Changing a minibinder against a 4'-phosphopantetheinyl transferase domain

We start with a helical minibinder of 65 residues, which rests its second and third helices and its tail against a 4'-phosphopantetheinyl transferase domain-containing protein from Bacillota. Every structure and binding outcome here is predicted by computer, and none is measured.

The target sequence is: MAIKTFILENYPEKEKRHAAVEKAIKEYLENDKVEVLYTSKGKPYIKGTSTEKFISVTTTGTIMLCIFSDMPVGIDGEHLGRFGPENKTDYTALSERFFSEEEAEYVRDGDGDPMRFVRIWVRKEAYVKLTGKGLADFPNFSVTDGERFFAKVNGVPIKKFNINFPGNVDYLFAIAGAE

The starting design is: MEELEKFLKKFADFKTPKEYKLVLKIYENFMSSSEGSGMTPEEKSKLVVSEMDYIFNLAEESRNF

Folding the sequences together gives this model.
Amino acid sequence: MAIKTFILENYPEKEKRHAAVEKAIKEYLENDKVEVLYTSKGKPYIKGTSTEKFISVTTTGTIMLCIFSDMPVGIDGEHLGRFGPENKTDYTALSERFFSEEEAEYVRDGDGDPMRFVRIWVRKEAYVKLTGKGLADFPNFSVTDGERFFAKVNGVPIKKFNINFPGNVDYLFAIAGAE
Amino acid sequence: MEELEKFLKKFADFKTPKEYKLVLKIYENFMSSSEGSGMTPEEKSKLVVSEMDYIFNLAEESRNF
């Protein structure tokens, strides 16, 4: 089964975001008995389908991007305006603290370009959203050899996720799994 | 020291034991290293805690919808 993608705009209130996601899933499946529920850590999962289905959601900028799949999936994205010229964050230092050595090298080689950090960040976040292991797992794997991004990490496909919507050039997304 | 305690208190209700151990390991490694040798211990502590705060907030925003 291919993935199904939902773009939902302008839901600043958390309760309305959850309701909007559930409504979209019910409409797509034509099944009002389906529920979107959340673990104690806030990870969404689906109940009431005949076969197991998976969902991952990222909220950034003014959108929610929701991925629905027959396979385990993780999605993450960032609005690039967060990383603009007024941002003084030392991303090389952060990557040296929290990323693998190869990832830190990749960021360091970018000479202060925050986009190198973001490319790694969305991939790592998408991956750990799929596995459920969280930020603590970041030192235990690498999405790059220092020059190129791996196509898979521990057998899980990871790639930049391209999606067309008004203003999509201001965002960067990555997807893990769903293949 | 004071900065680390504030950070840990902020996340006490939301973080796993594994994340807590990671934070302590990163802090201890940086504080014991020669990195930032021109800084006081207080300055080193503030720096690494601010980095931790940034990345954990970024992660929380990424996962909280």

The binder's third helix lays Met52, Tyr54, Ile55, Phe56, Leu58 and Ala59 over a largely hydrophobic surface that includes target Leu94, Phe98, Phe117, Trp121 and Leu135. Around it lie salt bridges, from binder Glu35 and Glu51 to target Arg97, binder Glu61 to target Arg82, and binder Arg63 to target Glu125. The second helix leans on target Arg97, Phe98 and Ala136, while the binder's last residue, Phe65, sits among target His18, Val21, Tyr38, Pro44 and Val57.

Our first candidate is Ile55Tyr. Owing to this change, the complex is predicted to weaken. Ile55, in the middle of the third helix, touches target Phe98, Phe117, Trp121 and Leu135. Tyrosine gives up Phe117 and reaches target Phe138 instead. Its large ring and polar hydroxyl probably fit this greasy site poorly, and isoleucine stays.

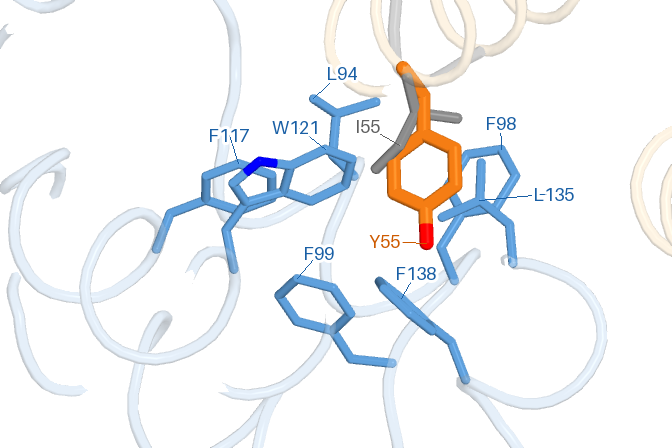
Ile55Tyr near target Phe98, Phe117, Trp121 and Phe138, with the old side chain gray, the new one orange and target residues blue. The close-ups each come from a single predicted structure, whose polar contacts are dashed; the text follows the consensus of the predictions, so the two can differ.

Carrying Val48Asp, the binder is expected to attach far less firmly. Val48, earlier in the same helix, only grazes target Arg97, yet with aspartate the binder cannot be placed reliably. So small a contact does not explain the loss; perhaps the charge disturbs the binder's own fold. The change is dropped.

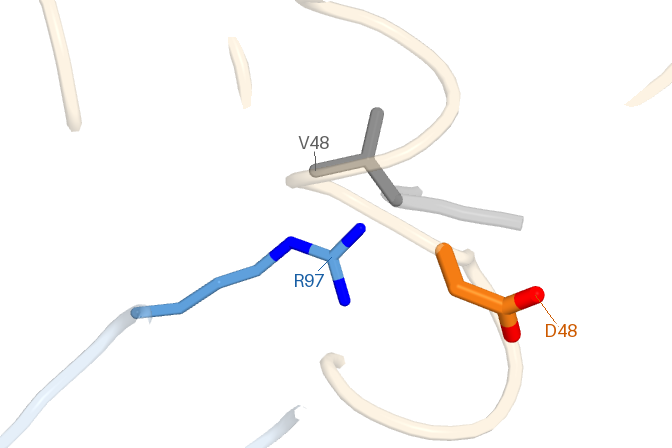
Val48Asp beside target Arg97.

For Glu19Gln/Ile26Leu/Phe65Val, predicted binding is lower. In the second helix, Gln19 merely brushes target Ala136, where glutamate rested, and Leu26 keeps target Phe98 but loses Arg97. In the tail, Val65 retains the backbone hydrogen bond to target His18, but its packing shrinks to target Val57. Contact thins at all three sites, so we cannot blame any one change, and none is kept.

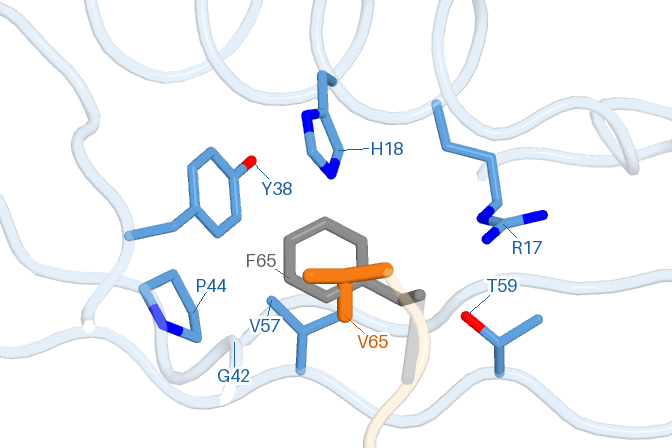
Phe65Val among target His18, Tyr38, Pro44 and Val57.

Our calculations indicate that Phe30Tyr is roughly neutral toward complex formation. Either ring, projecting from the second helix, lies against target Arg97, and the added hydroxyl finds no new partner on the target. Phenylalanine remains.

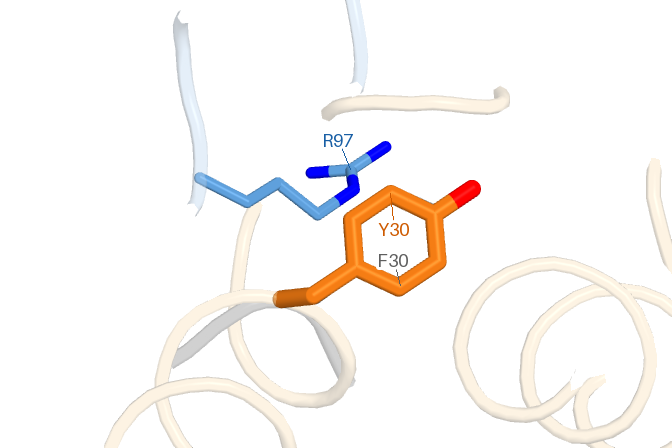
Phe30Tyr next to target Arg97.

Candidate Glu19Leu/Phe56His/Arg63Pro behaves in the model as a severely compromised binder and is set aside. The original residues met target Ala136, the Phe98 and Leu135 patch, and Glu125, respectively, but no trustworthy arrangement emerges for their replacements. Proline cannot make the salt bridge and may distort the helix end, while histidine brings polarity to a hydrophobic patch. Any of the three changes could contribute.

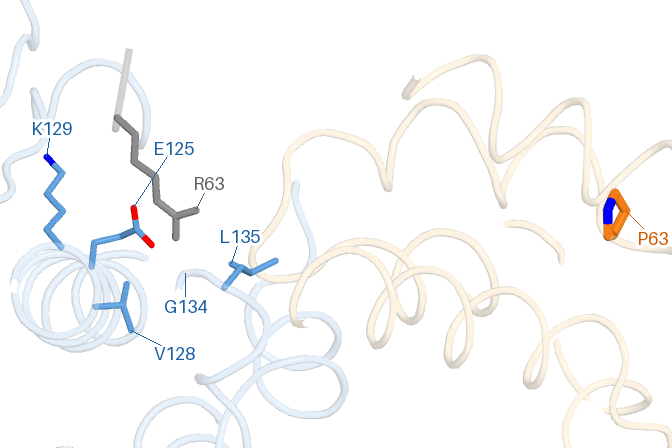
Arg63Pro, laid onto the earlier design's pose, near target Glu125, Lys129 and Gly134.

Owing to Phe56Gln, the modelled complex weakens. The phenylalanine ring on the third helix lies against target Phe98 and Leu135, whereas glutamine just skims Leu135. A flexible, polar amide seems a poor substitute for that broad nonpolar face, so the ring stays.

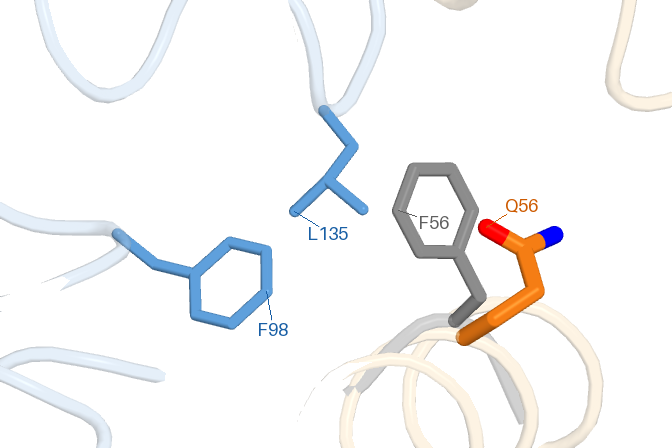
Phe56Gln with target Phe98 and Leu135.

Carrying Lys18Val/Phe56Gln/Leu58Tyr, the binder is predicted to hold on much less firmly, and its position becomes uncertain. Lys18, in the second helix, hardly reached target Ala136, but Leu58 nestled against target Arg82, Phe117 and Trp121. Phe56Gln alone cost less, so the other changes appear to add harm, possibly through crowding by tyrosine. All are discarded.

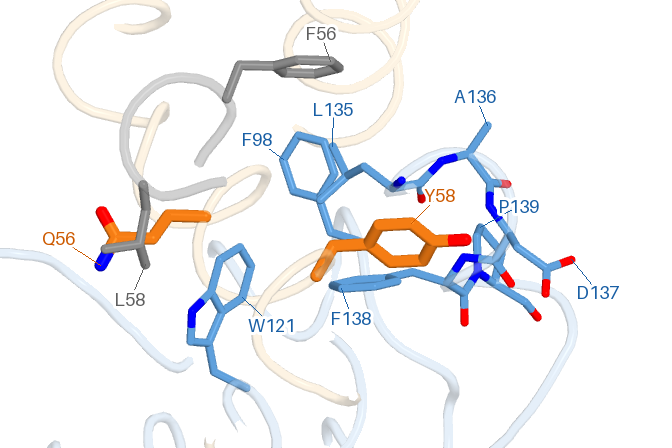
Leu58Tyr and Phe56Gln, laid onto the earlier design's pose, near target Phe98, Trp121 and Leu135.

For Ser62Gly, computed binding is steady. Near the end of the third helix, serine hydrogen bonds to target Asp76 and Glu125. Glycine loses those bonds but keeps the backbone bond to target Lys129. The hydroxyl may gain little by exchanging water for these partners. With no advantage to glycine, serine remains.

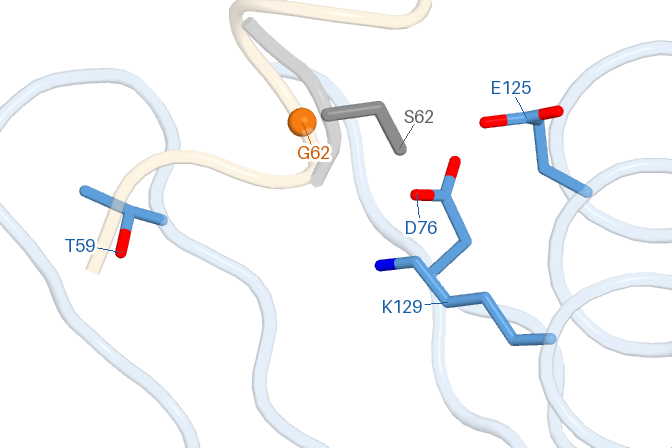
Ser62Gly among target Asp76, Glu125 and Lys129.

Our calculations indicate that Ile55Lys strongly disfavors complex formation. Isoleucine was surrounded by target Phe98, Phe117, Trp121 and Leu135, and lysine yields no dependable structure of the complex. The likely cause is the cost of burying a charge among nonpolar groups. We leave this change behind.

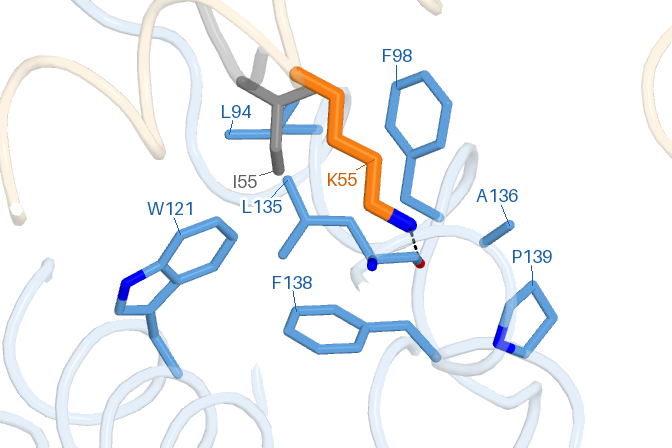
Ile55Lys with target Leu94, Phe98, Trp121 and Leu135.

Candidate Ile55Val behaves as an improved binder in the prediction. Valine, one carbon smaller, keeps target Phe98, Trp121 and Leu135 and exchanges Phe117 for Leu94. Binder Leu22 also shifts from target Ala136 to Phe98. Together with the tyrosine and lysine results, this suggests that a compact hydrophobic residue lets the helices settle more comfortably. This becomes the best design so far.

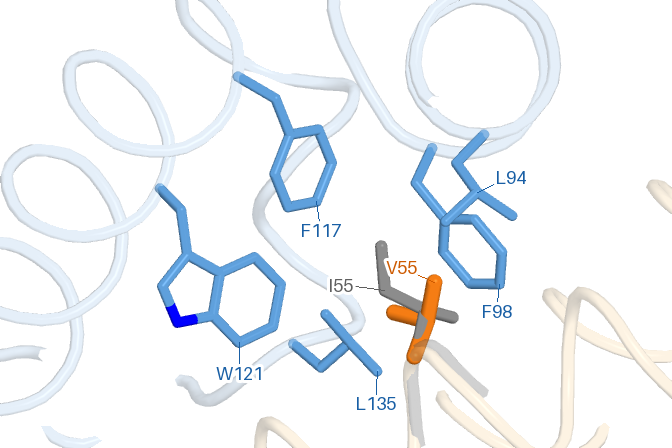
Ile55Val among target Leu94, Phe98, Phe117, Trp121 and Leu135.

Owing to Lys15Ile/Asn64Arg/Phe65Val, the complex is predicted to strengthen. In the loop after the first helix, Lys15 had no lasting contact; now Ile15 and nearby Asp13 make backbone hydrogen bonds with target Lys41. In the tail, Asn64 only brushed target Lys14 and Arg17, while Arg64 makes a backbone bond with target Thr59. Val65 covers less surface than phenylalanine, but keeps target His18, Tyr38 and Val57 and adds a backbone bond with Arg17. Target Leu135 also trades binder Val55 for Ala59.

The new backbone bonds may secure both loop and tail, though no single change can take the credit, and Phe65Val also appeared in a losing candidate. All three join Val55 in the best design so far.

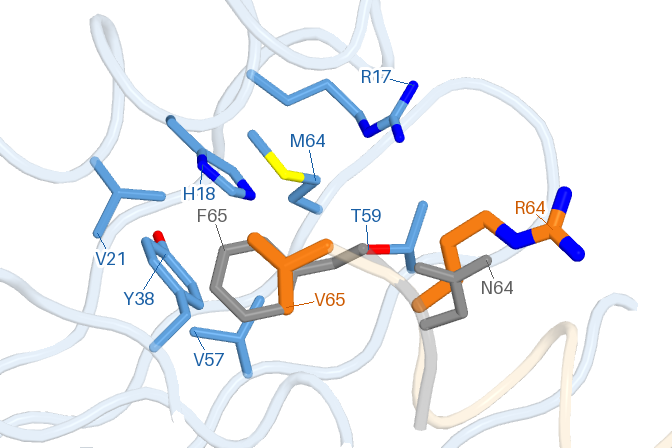
Phe65Val and Asn64Arg near target Arg17, His18, Tyr38, Val57 and Thr59.

Carrying Arg63Tyr, the binder is expected to attach about as firmly as the best design so far. The salt bridge to target Glu125 disappears, and the ring lies against target Lys41, Lys43 and Lys129. Target Lys41 also leaves binder Asp13 for Phe14 and Glu19. Gains and losses may cancel, and arginine stays.

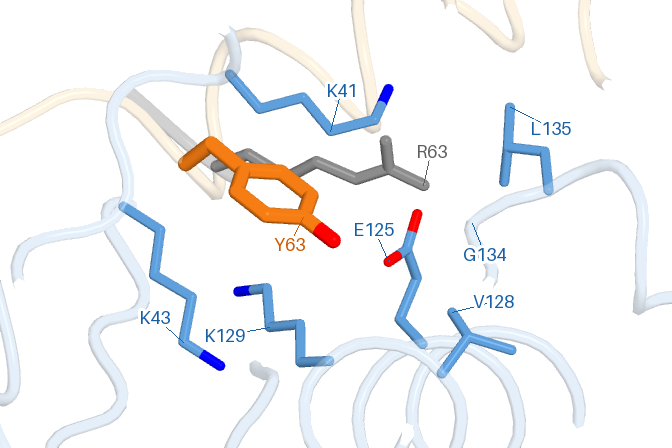
Arg63Tyr with target Lys41, Lys43, Glu125 and Lys129.

For Glu51Ala, modelled binding is lower. This third-helix glutamate rests on target Leu94 and pairs with Arg97, and alanine scarcely reaches either. Binder Leu22 and Phe56 also lose target Phe98, suggesting that glutamate helps position the neighboring hydrophobic contacts. Glutamate is retained.

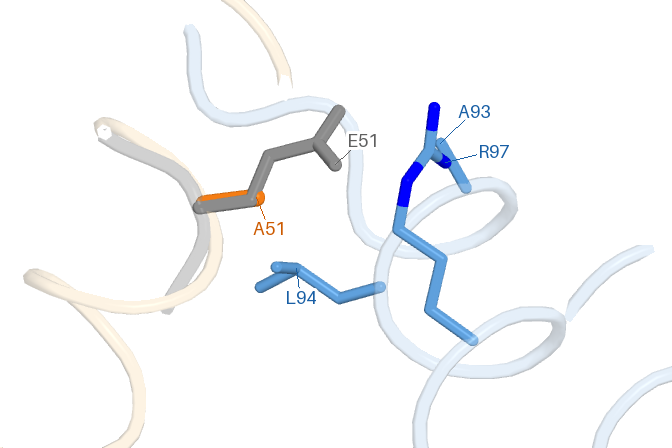
Glu51Ala beside target Ala93, Leu94 and Arg97.

Our calculations indicate that Leu58Pro heavily disfavors complex formation, leaving no credible binding arrangement. Leucine filled the space by target Glu78, Arg82, Phe117 and Trp121. Proline has less reach and lacks the backbone hydrogen a helix needs, so it probably disrupts the main binding helix. It goes no further.

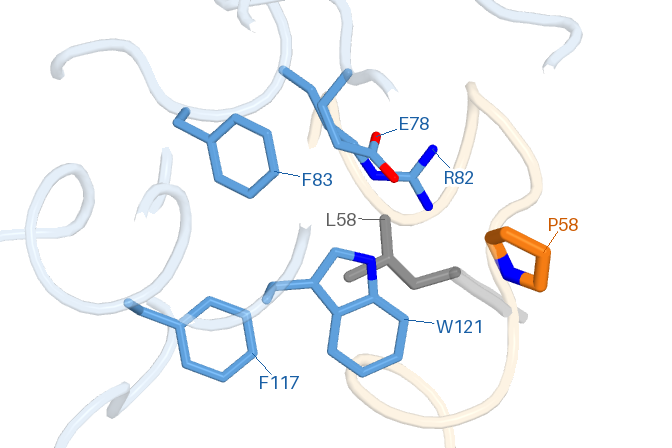
Leu58Pro, laid onto the earlier design's pose, near target Glu78, Arg82, Phe117 and Trp121.

Candidate Glu51Gln/Val55Leu/Arg64Met behaves as a poorer binder in the model. Gln51 replaces the salt bridge to target Arg97 with a hydrogen bond. Leu55 gains target Phe117 and Leu135 but loses Leu94, much like the original isoleucine. Binder Met64 keeps the backbone bond to target Thr59 and leans on Arg17, and binder Tyr54 gains a hydrogen bond to target Asn87. The lost charges or extra bulk may outweigh these additions, but we cannot separate them, and none is adopted.

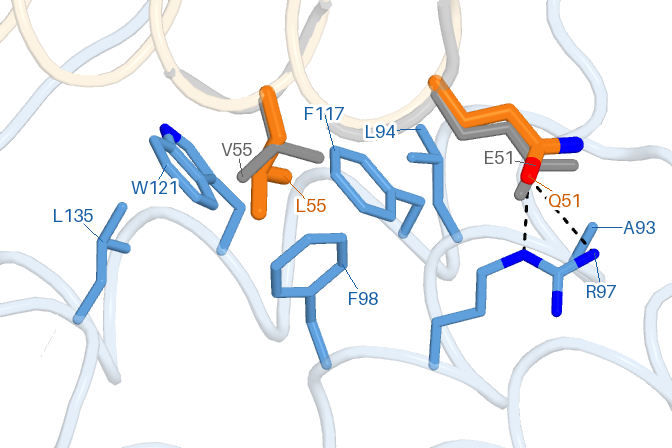
Val55Leu and Glu51Gln with target Leu94, Arg97, Phe98 and Trp121.

With Asp13Phe, the predicted complex stays about as stable as before. Aspartate, in the first helix, has a backbone hydrogen bond with target Lys41, which phenylalanine only grazes. That particular bond appears dispensable, but the ring brings no benefit and is not kept.

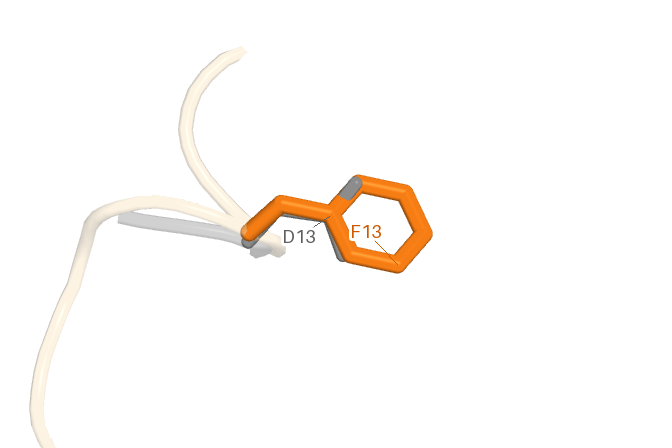
Asp13Phe, with no target residue close enough to be drawn.

Carrying Glu61Val, the binder is expected to attach with similar firmness. This third-helix position trades its salt bridge with target Arg82 for a backbone hydrogen bond with target Thr59, and binder Leu58 also loses touch with Arg82. The exchange seems about even, so glutamate stays.

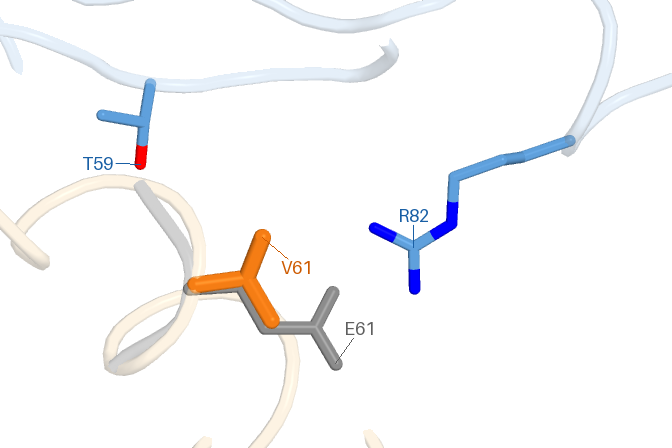
Glu61Val near target Thr59 and Arg82.

For Arg63Gln, computed binding is essentially unchanged. Glutamine only skirts target Glu125 and Lys129, both of which arginine engaged. Elsewhere, target Lys41 swaps binder Asp13 for Thr16, and binder Val55 regains target Leu135. As with tyrosine, the salt bridge looks replaceable, though the change is not carried forward.

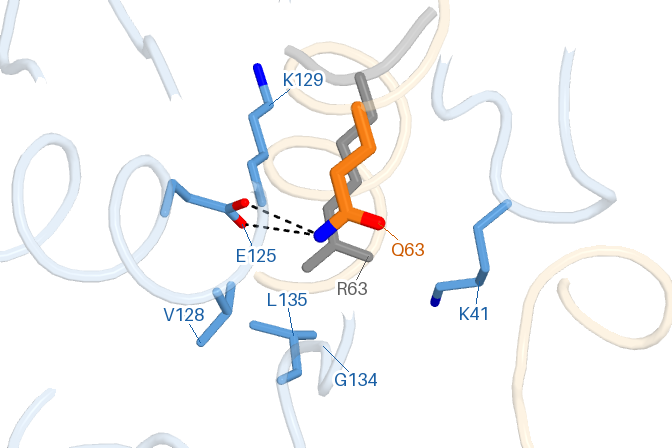
Arg63Gln with target Lys41, Glu125 and Lys129.

The best design overall carries Lys15Ile/Ile55Val/Asn64Arg/Phe65Val. It is predicted to bind far better than the starting design, and its interface is modelled with confidence.

Its sequence is: MEELEKFLKKFADFITPKEYKLVLKIYENFMSSSEGSGMTPEEKSKLVVSEMDYVFNLAEESRRV

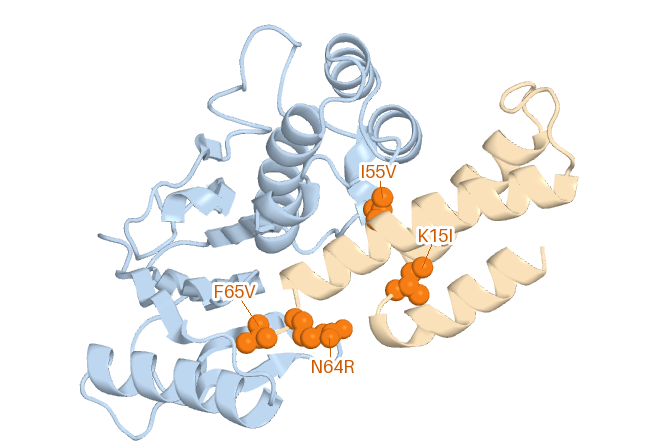
The whole final complex, with the target pale blue, the binder pale orange and the side chains that differ from the start as orange spheres.

So what does this target want? The predictions favor an unbroken helix presenting well-fitted hydrophobic side chains to target Leu94, Phe98, Phe117, Trp121 and Leu135. On the binder, that means compact valine at 55, phenylalanine at 56 and leucine at 58, with glutamate at 51 to pair with target Arg97. They also favor a loop and tail that make backbone hydrogen bonds with target Lys41, Thr59, Arg17 and His18, as binder Ile15, Arg64 and Val65 do as a group.

Binder positions 13, 30, 61, 62 and 63 tolerate the single changes tried, so a modelled salt bridge or hydrogen bond is not necessarily essential. What the predictions advise against is bulk or charge at 55, a polar side chain at 56, aspartate at 48, trimming away the glutamate at 51, and proline within the binding helix.